A phenylalanine on a helix, with an arginine one turn away, marks the site that a nanobody (VHH) is modelled to occupy on YeaZ, a tRNA threonylcarbamoyl adenosine modification protein from Tepidiphilus. Every structure and binding outcome here is a computed prediction, and none comes from an experiment.

The target sequence: MDLLAIETSGEIASVALQRGDTVWERRLQGYARHAEHVLPAVQAVLEEAGLAVGQLSAIAFGAGPGAFTGLRLACAVAQGLAMPWSLPLVPVGSLEALAAQAGEGTVLALADARMGQCYHAWFRCCGGRIEALAAAGVDAPEALFPPAGVGPWHVIGQGMEPLWPRLPEAIRAGAVEIVLDATVQSRDLLPLARRMLAEGRALPPWEVAPYYVRDKVALTAEEQAALRQRRVQAS

The starting nanobody: QVQLQESGGGLVQAGGSLRLSCAASGNVRSINFMGWYRQAPGKEREFVAGIVEDDTDYADSVKGRFTISRDNAKNTVYLQMNSLKPEDTAVYYCAAAAVTGYDDYWGQGTQVTVSS

Here is the predicted structure of the unmutated complex.
């Protein structure tokens, strides 16, 4: 199972390729938010691994939350690479990728959402599987509360150092390990993407869009039937 | 869980302006992207403008003429459309996306007609 991962939603964009147990990664500097900068990095890791795009099992990309322009770029590049070969795409959530770094147990994943807010999600992490305990959200830190009935938890955050003191004591007191300056890079997507692909959670490239419903609003009955048929065949 | 209601569409002469509004209700804490798409007769739906936090982006065809903004207190996004052209005639749809995953929400659409 050979996977390409693209993460362009943070301040540092990167691409990674896994072939077997070997991982190649390229970090992109500064304003490398355009396809003309991402694609050469993709080509470089493919050449080092001795793979062509058509030989990949899937392409993973960072699905957010994160910088809007970067999320569109990652999705567009992944689709463009995958479409000629109908490669599966694996959208990996950024909060899940943070949670995977925190280890086993209950995890609160947090990320600075700017404007005094944070993204937040509660997960149970077991054997590399990440299960949401509640819907993710964006709130002021003061509004967060732990789910009922959970024990102690790990906290892992991106850019959360300034916001951590604003979280309620109920959250802070239950934290047994705290990391507030974690990041998500493309290689961090690979373990989740491998599991998601093995679980049949990948999508055909024509069904993936950042911030966009896959179905057209005004589809005719025939168009809707054709779209459902393609989703059945691809899944 | 999230409902979107557009308003502000109508008929306007070329060179004129309109301001569209989209109010989100329901579980608004679960969304982070809001934006506008449009569909002209006989064409596929296309991206117009989007906002996540204070980060914005625009289709090339509207850059410099359209401005997206957001009022977080009202859970409302606005599209200010200036220097309108007949080519801007379309049904404009508000869209929102969940913080994680691919749960997307759409409004009913509002018609914008730009006469020459």
């Amino acid at each position: 199972m050979d996977l390409l991962a693209i993460e362009t939603s943070g301040e540092i964009a990167s691409v990674a390729l896994q072939r077997g147990d070997t991982v190649w990664e390229r970090r992109l500097q500064g304003y490398a938010r355009h396809a003309e900068h991402v694609l050469p990095a993709v080509q470089a890791v493919l050449e080092e691994a001795g793979l062509a795009v058509g030989q990949l099992s899937a392409i993973a990309f960072g699905a957010g939350p994160g910088a809007f322009t970067g999320l569109r770029l990652a999705c567009a590049v992944a689709q463009g690479l995958a479409m000629p070969w109908s490669l599966p795409l694996v959208p990996v959530g950024s909060l899940e990728a943070l949670a995977a770094q925190a280890g086993e147990g209950t995890v609160l994943a947090l990320a600075d959402a700017r404007m005094g807010q944070c993204y937040h999600a509660w997960f149970r992490c077991c054997g590399g599987r990440i299960e949401a305990l509640a819907a993710a959200g964006v709130d002021a830190p003061e509004a967060l509360f732990p789910p009922a009935g959970v024990g102690p938890w790990h906290v892992i955050g991106q850019g959360m150092e300034p916001l951590w003191p604003r979280l309620p004591e109920a959250i802070r007191a239950g934290a047994v390990e705290i990391v507030l300056d974690a990041t998500v890079q493309s290689r961090d997507l690979l373990p989740l993407a491998r599991r998601m692909l093995a679980e049949g959670r990948a999508l055909p490239p024509w069904e993936v869009a950042p911030y966009y419903v896959r179905d057209k609003v005004a589809l005719t009955a025939e168009e809707q039937a054709a779209l459902r048929q393609r989703r059945v065949q691809a899944s | 869980q999230v409902q979107l209601q557009e308003s502000g569409g109508g008929l306007v002469q070329a060179g004129g302006s309109l301001r569209l509004s989209c109010a989100a209700s329901g579980n608004v804490r679960s969304i982070n992207f809001m934006g506008w798409y449009r569909q002209a007769p006989g064409k596929e739906r296309e991206f117009v403008a989007g906002i996540v936090e204070d980060d914005t982006d625009y289709a090339d065809s509207v850059k410099g003429r359209f401005t997206i903004s957001r009022d977080n207190a009202k859970n409302t996004v606005y599209l200010q459309m200036n220097s309108l052209k007949p080519e801007d005639t379309a049904v404009y749809y508000c869209a929102a996306a969940a913080v994680t995953g691919y749960d997307d929400y759409w409004g009913q659409g509002t018609q914008v007609t730009v006469s020459s």

Residues are numbered sequentially along each chain, without an antibody numbering scheme. That phenylalanine and arginine are the target's Phe68 and Arg72, and they face the binder's CDR2 loop. CDR1 meets a target strand at Val138 and Asp139, while CDR3 reaches from that strand to the target loop around Val213. Each variant makes its replacements in the incumbent, the best binder design so far.

Val99→Arg, in CDR3, is a far poorer predicted binder than the start. The valine nestles among the target's Pro65, Tyr119, Ala136, Gly137 and Val138, whereas the arginine variant has no reliable placement on the target. A long, charged side chain probably cannot fit this compact, largely nonpolar patch.

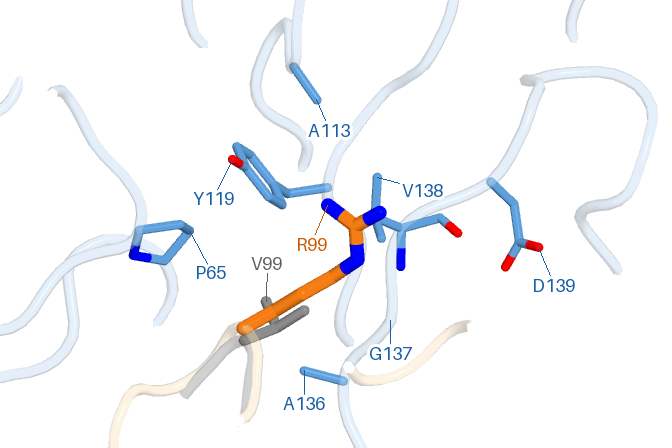
Val99→Arg laid onto the incumbent's pose, with the old side chain gray, the new one orange and target residues, including Pro65, Tyr119 and Val138, blue. Each close-up shows one of several predicted models, with close polar atoms joined by dashes; the text goes by what most predictions agree on, which may be fewer bonds.

With Asp57→Phe, in CDR2, computed binding goes down sharply. The aspartate lies against the target's Phe68 and forms a salt bridge with its Arg72. The variant's pose is uncertain, which suggests that an aromatic neighbour for that phenylalanine is no substitute for the charge pair.

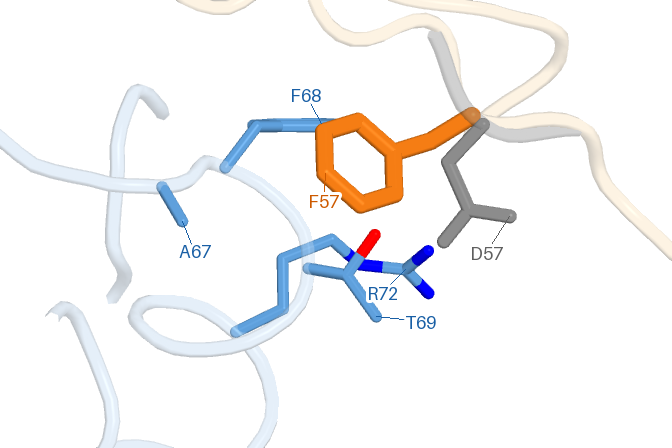
Asp57→Phe laid onto the incumbent's pose, beside target Phe68, Thr69 and Arg72.

Tyr102→Ile, in CDR3, leaves predicted affinity about the same. The tyrosine rests on the target's Pro91, Val208, Ala209 and Arg214, while isoleucine only grazes that arginine. The ring's packing apparently contributes less than its extent suggests. The start remains the incumbent.

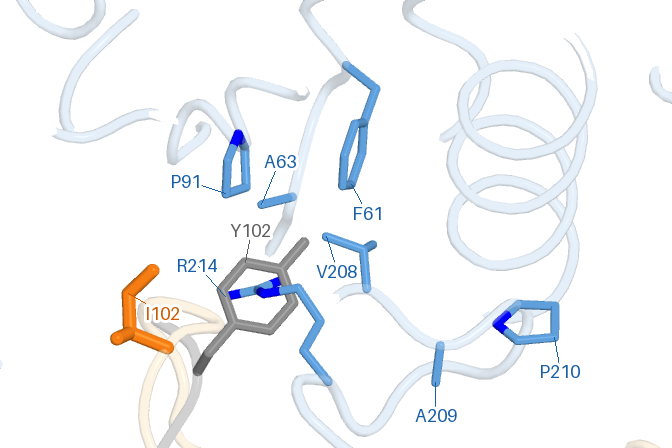
Tyr102→Ile, with target Pro91, Val208, Ala209 and Arg214.

Asp104→Ser, also in CDR3, outperforms the start in silico by a wide margin and becomes the incumbent. Serine keeps the contact with the target's Val213 and adds a hydrogen bond to the backbone of its Arg214. The binder's Trp106 gains a hydrogen bond to that backbone too. A small, neutral hydroxyl plausibly approaches the main chain more easily than a carboxylate, which is costly to strip of water and cannot donate a hydrogen bond.

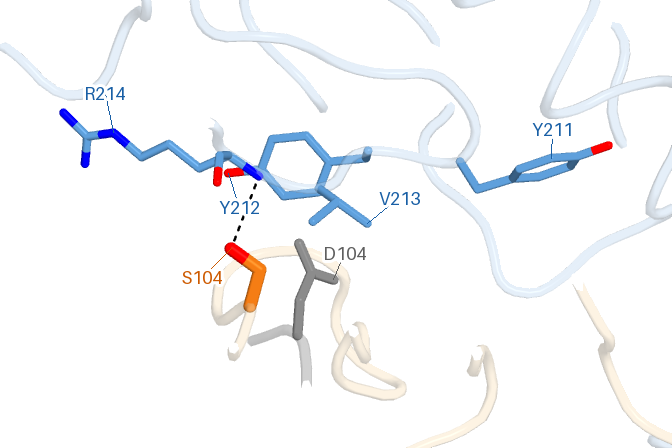
Asp104→Ser, beside the target loop from Tyr211 to Arg214.

Computed binding holds level with Tyr58→Asp, in CDR2, and the replacement is not kept. Tyrosine merely brushes the target's Arg72, and aspartate finds no lasting partner, as might be expected at the margin of an interface.

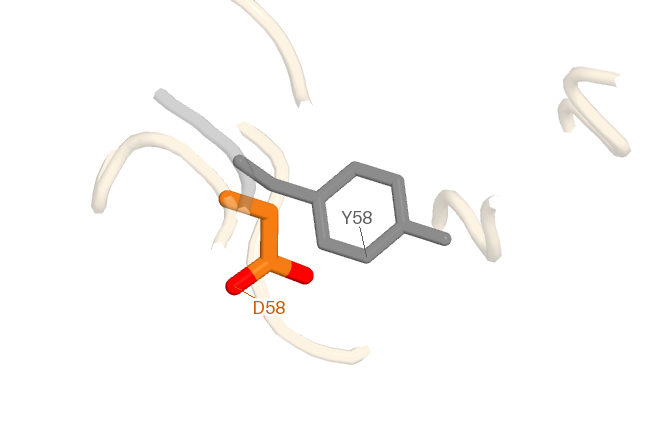
Tyr58→Asp, with no target residue near enough to be drawn.

The modelled interface deteriorates severely with Asn32→Lys, in CDR1. Asparagine sits against the target's Tyr119, but with lysine no dependable complex emerges. Extra length and positive charge may both be hard to accommodate beside that ring.

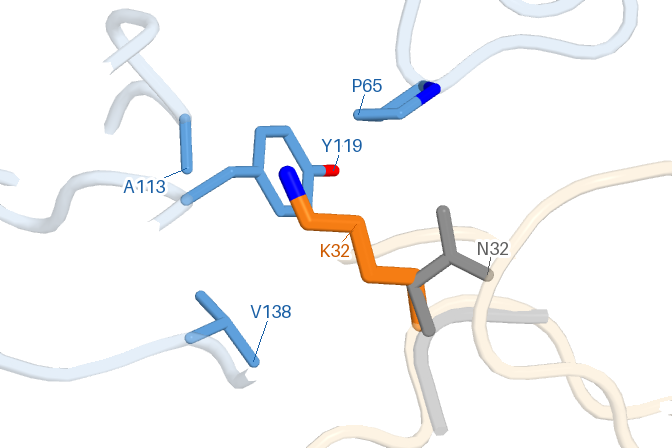
Asn32→Lys laid onto the incumbent's pose, near target Pro65, Ala113 and Tyr119.

Ile31→Met + Val99→Asn gives much lower predicted affinity. In the incumbent, Ile31 of CDR1 only skims the target's Val138, while Val99 contacts the target's Pro65, Tyr119, Ala136 and Gly137. The variant cannot be placed with confidence. A polar amide in the valine's nonpolar niche is the likelier cause, although the paired replacements leave this unresolved.

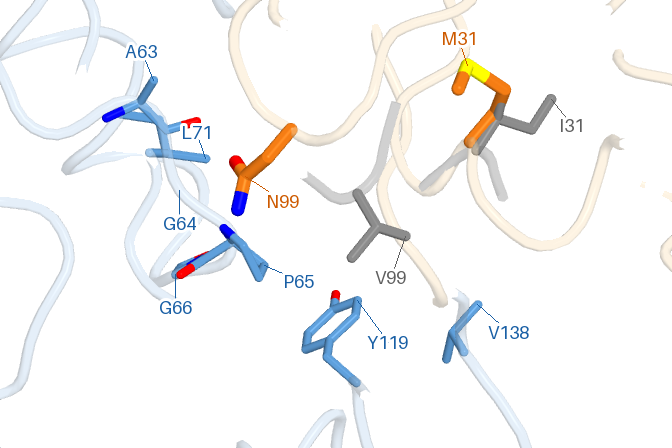
Ile31→Met + Val99→Asn laid onto the incumbent's pose, with target Pro65, Tyr119 and Val138.

Thr100→Lys, in CDR3, underperforms badly in silico. Lysine retains the threonine's contact with the target's Ala136 and even forms a salt bridge with its Glu96. However, the pose shifts, and the binder's Val99 loses touch with target Ala136. The new charge pair seems to come at the expense of the surrounding fit.

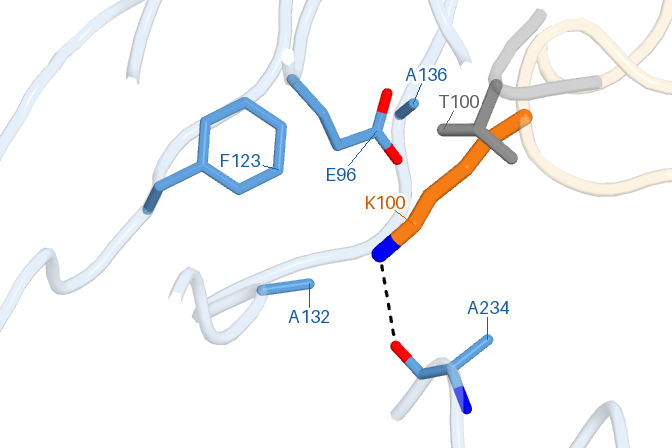
Thr100→Lys, with target Glu96, Phe123 and Ala136.

Asp54→Phe, in CDR2, is about as good a predicted binder as the incumbent, which stays. The salt bridge to the target's Arg114 disappears, while packing against its Met115 persists. Elsewhere, the binder's Tyr102 gains hydrogen bonds to target Glu96 and the backbone of target Gly93, which may offset the loss.

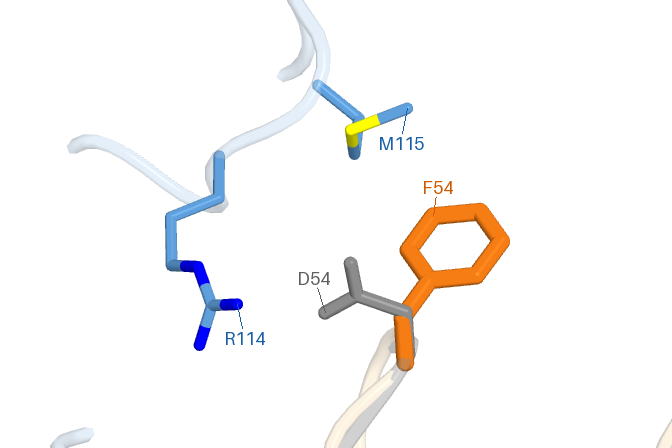
Asp54→Phe, beside target Arg114 and Met115.

Tyr102→Phe makes no appreciable difference to computed binding and is set aside. In this incumbent the tyrosine only lightly touches the target's Pro91 and Tyr212. Phenylalanine settles against both, along with target Ala63, Leu203 and Arg214. As with isoleucine, the amount of packing here is a poor guide to the outcome.

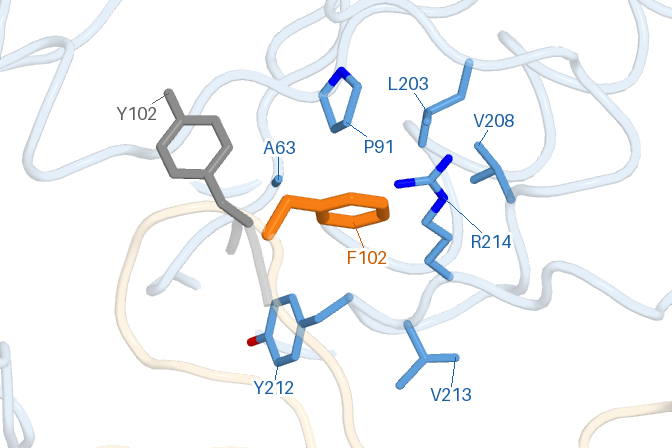
Tyr102→Phe, among target Ala63, Pro91, Leu203, Tyr212 and Arg214.

Predicted affinity is far lower for Phe33→Leu + Val99→Trp. The incumbent's Phe33, in CDR1, lies against the target's Phe68, Tyr211 and Val213, and its Val99 fills the niche beside target Pro65 and Tyr119. No trustworthy pose remains after the replacements. Tryptophan may be too bulky and leucine a poor stand-in for a ring, but their effects cannot be separated.

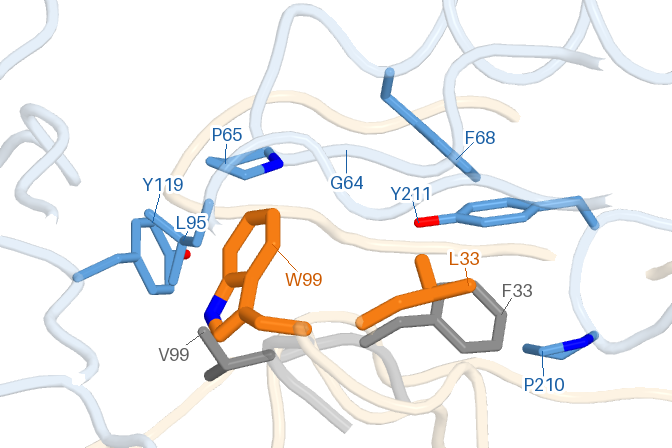
Phe33→Leu + Val99→Trp, with target Pro65, Phe68, Tyr119 and Tyr211.

Gly101→Lys, in CDR3, is a poorer predicted binder. Glycine has no persistent contact with the target, whereas lysine reaches the target's Ala63, so the contacts do not explain the decline. The loop may need glycine's backbone freedom or its lack of bulk.

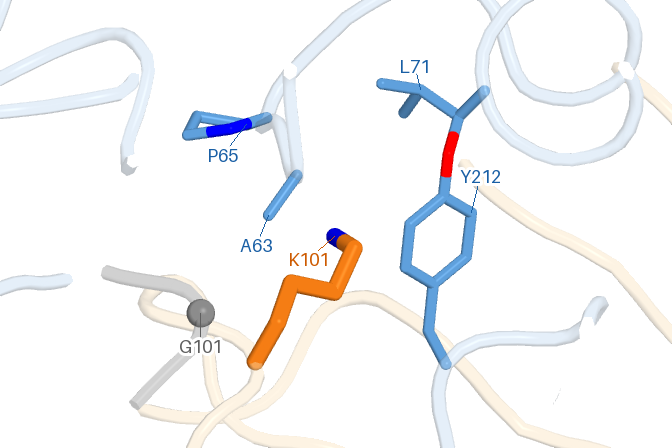
Gly101→Lys, near target Ala63, Pro65, Leu71 and Tyr212.

With Ser30→Thr + Asp55→Glu the modelled interface improves, and both replacements pass into the incumbent. Position 30, in CDR1, stays in glancing contact around the target's Ala136. At position 55, in CDR2, glutamate gives up the aspartate's salt bridge to target Arg114 and hydrogen-bonds to the backbone of target Phe68, still leaning on that residue. The binder's Glu53 also picks up packing against target Tyr119. The longer reach at position 55 could account for the gain, but neither replacement is tested alone.

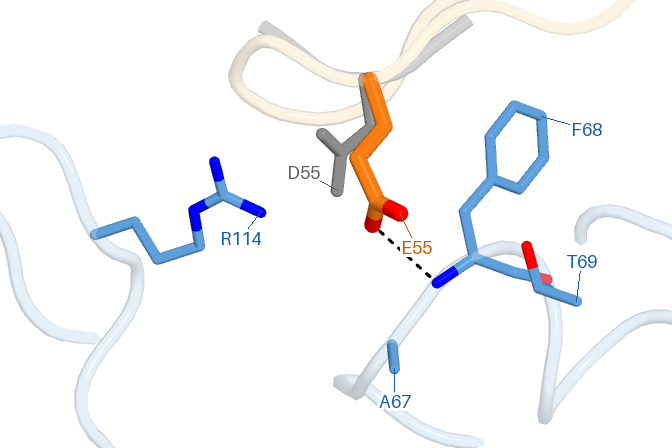
Asp55→Glu, with target Ala67, Phe68, Thr69 and Arg114.

Computed binding goes down with Phe33→Gly. The ring's contacts with the target's Phe68, Tyr211 and Val213 give way to a faint touch on its Tyr212, and the binder's Val99 comes away from target Pro65. Removing the side chain probably leaves a gap in an aromatic cluster.

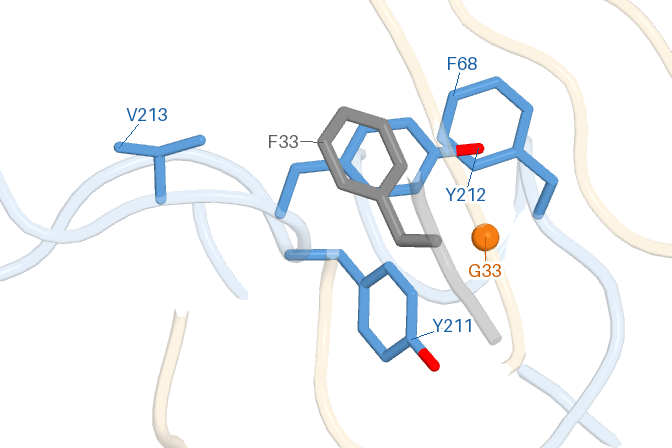
Phe33→Gly, with target Phe68, Tyr211, Tyr212 and Val213.

Phe33→Met + Tyr102→Phe underperforms the incumbent in silico. Methionine holds on to the target's Val213 but misses its Phe68 and Tyr211. Phenylalanine at 102 packs more widely than tyrosine, against target residues including Phe61, Pro91 and Leu203. Since Tyr102→Phe alone is neutral in an earlier incumbent, the missing ring at 33 is the more probable cause.

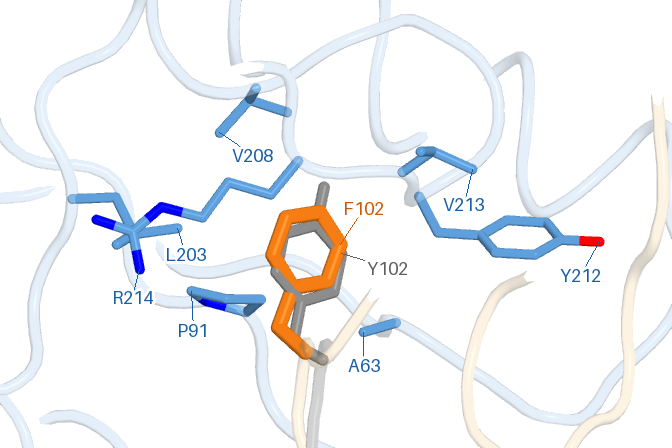
Tyr102→Phe in the paired variant, among target Pro91, Leu203, Val208 and Tyr212.

Ser104→Thr lowers predicted affinity. Serine touches the target's Val213 and hydrogen-bonds to the backbone of its Arg214, while threonine sustains neither contact. Both carry a hydroxyl, so the added methyl group presumably obstructs the close approach that the bond requires.

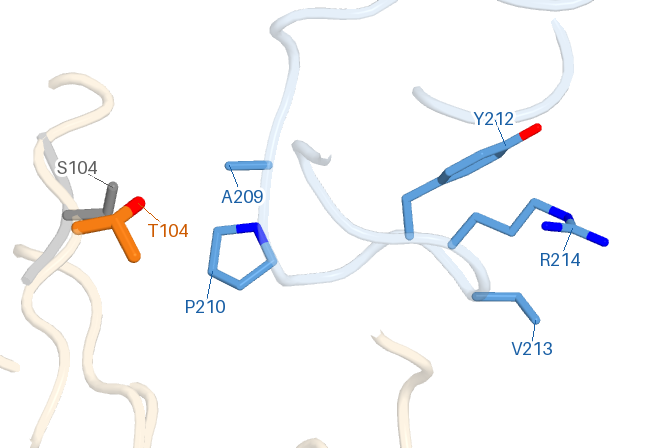
Ser104→Thr, beside target Tyr212, Val213 and Arg214.

Thr100→Asn is a better predicted binder and takes over as the incumbent. Threonine presses on the target's Ala136, whereas asparagine only brushes that residue and target Gly93. The new contacts arise in the binder's framework, where Tyr37 hydrogen-bonds to the backbone of target Pro210 and Phe47 packs against the same proline. A modest, neutral amide may let the nanobody settle in a way that lysine does not, though the local contacts alone do not explain the gain.

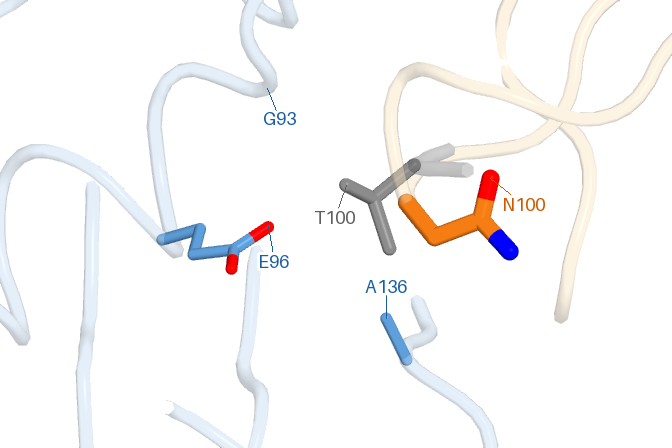
Thr100→Asn, with target Gly93, Glu96 and Ala136.

The best design overall carries Ser30→Thr + Asp55→Glu + Thr100→Asn + Asp104→Ser, and its predicted affinity is far higher than that of the start, with a confidently modelled interface.

Its sequence: QVQLQESGGGLVQAGGSLRLSCAASGNVRTINFMGWYRQAPGKEREFVAGIVEDETDYADSVKGRFTISRDNAKNTVYLQMNSLKPEDTAVYYCAAAAVNGYDSYWGQGTQVTVSS

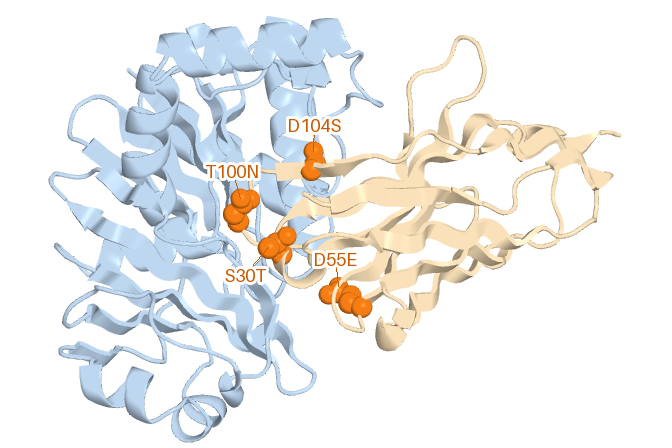
The whole final complex, with the target pale blue, the binder pale orange and the side chains that differ from the start as orange spheres.

The predictions favor a binder that surrounds the target's Phe68 with nonpolar packing and places acidic side chains nearby. On the binder, that means an aromatic ring at 33, supported by Phe47 and Val52, and an aspartate at 57 to pair with target Arg72. Glutamate at 55, favored in combination with threonine at 30, reaches the backbone of target Phe68. The binder's Glu53 and Asp54 both pair with target Arg114, although the charge at 54 appears dispensable.

Around the target's Tyr119 and Val138, the predictions favor compact binder residues: valine at 99, asparagine at 32 and 100, and glycine at 101. Along the target's Val213 and Arg214, they favor serine at binder position 104, which joins Trp106 in bonding to the target backbone. The binder's Arg29 pairs with target Asp139 but is never varied, while binder positions 58 and 102 tolerate the single replacements tried.

The changes to avoid, on these predictions, are long, positively charged side chains at binder positions 32 and 99 to 101, loss of the ring at 33, an aromatic in place of the acid at 57, and a branched or acidic residue at 104. Polar or bulky residues at 99 also look unfavorable, though asparagine and tryptophan are seen only alongside other replacements.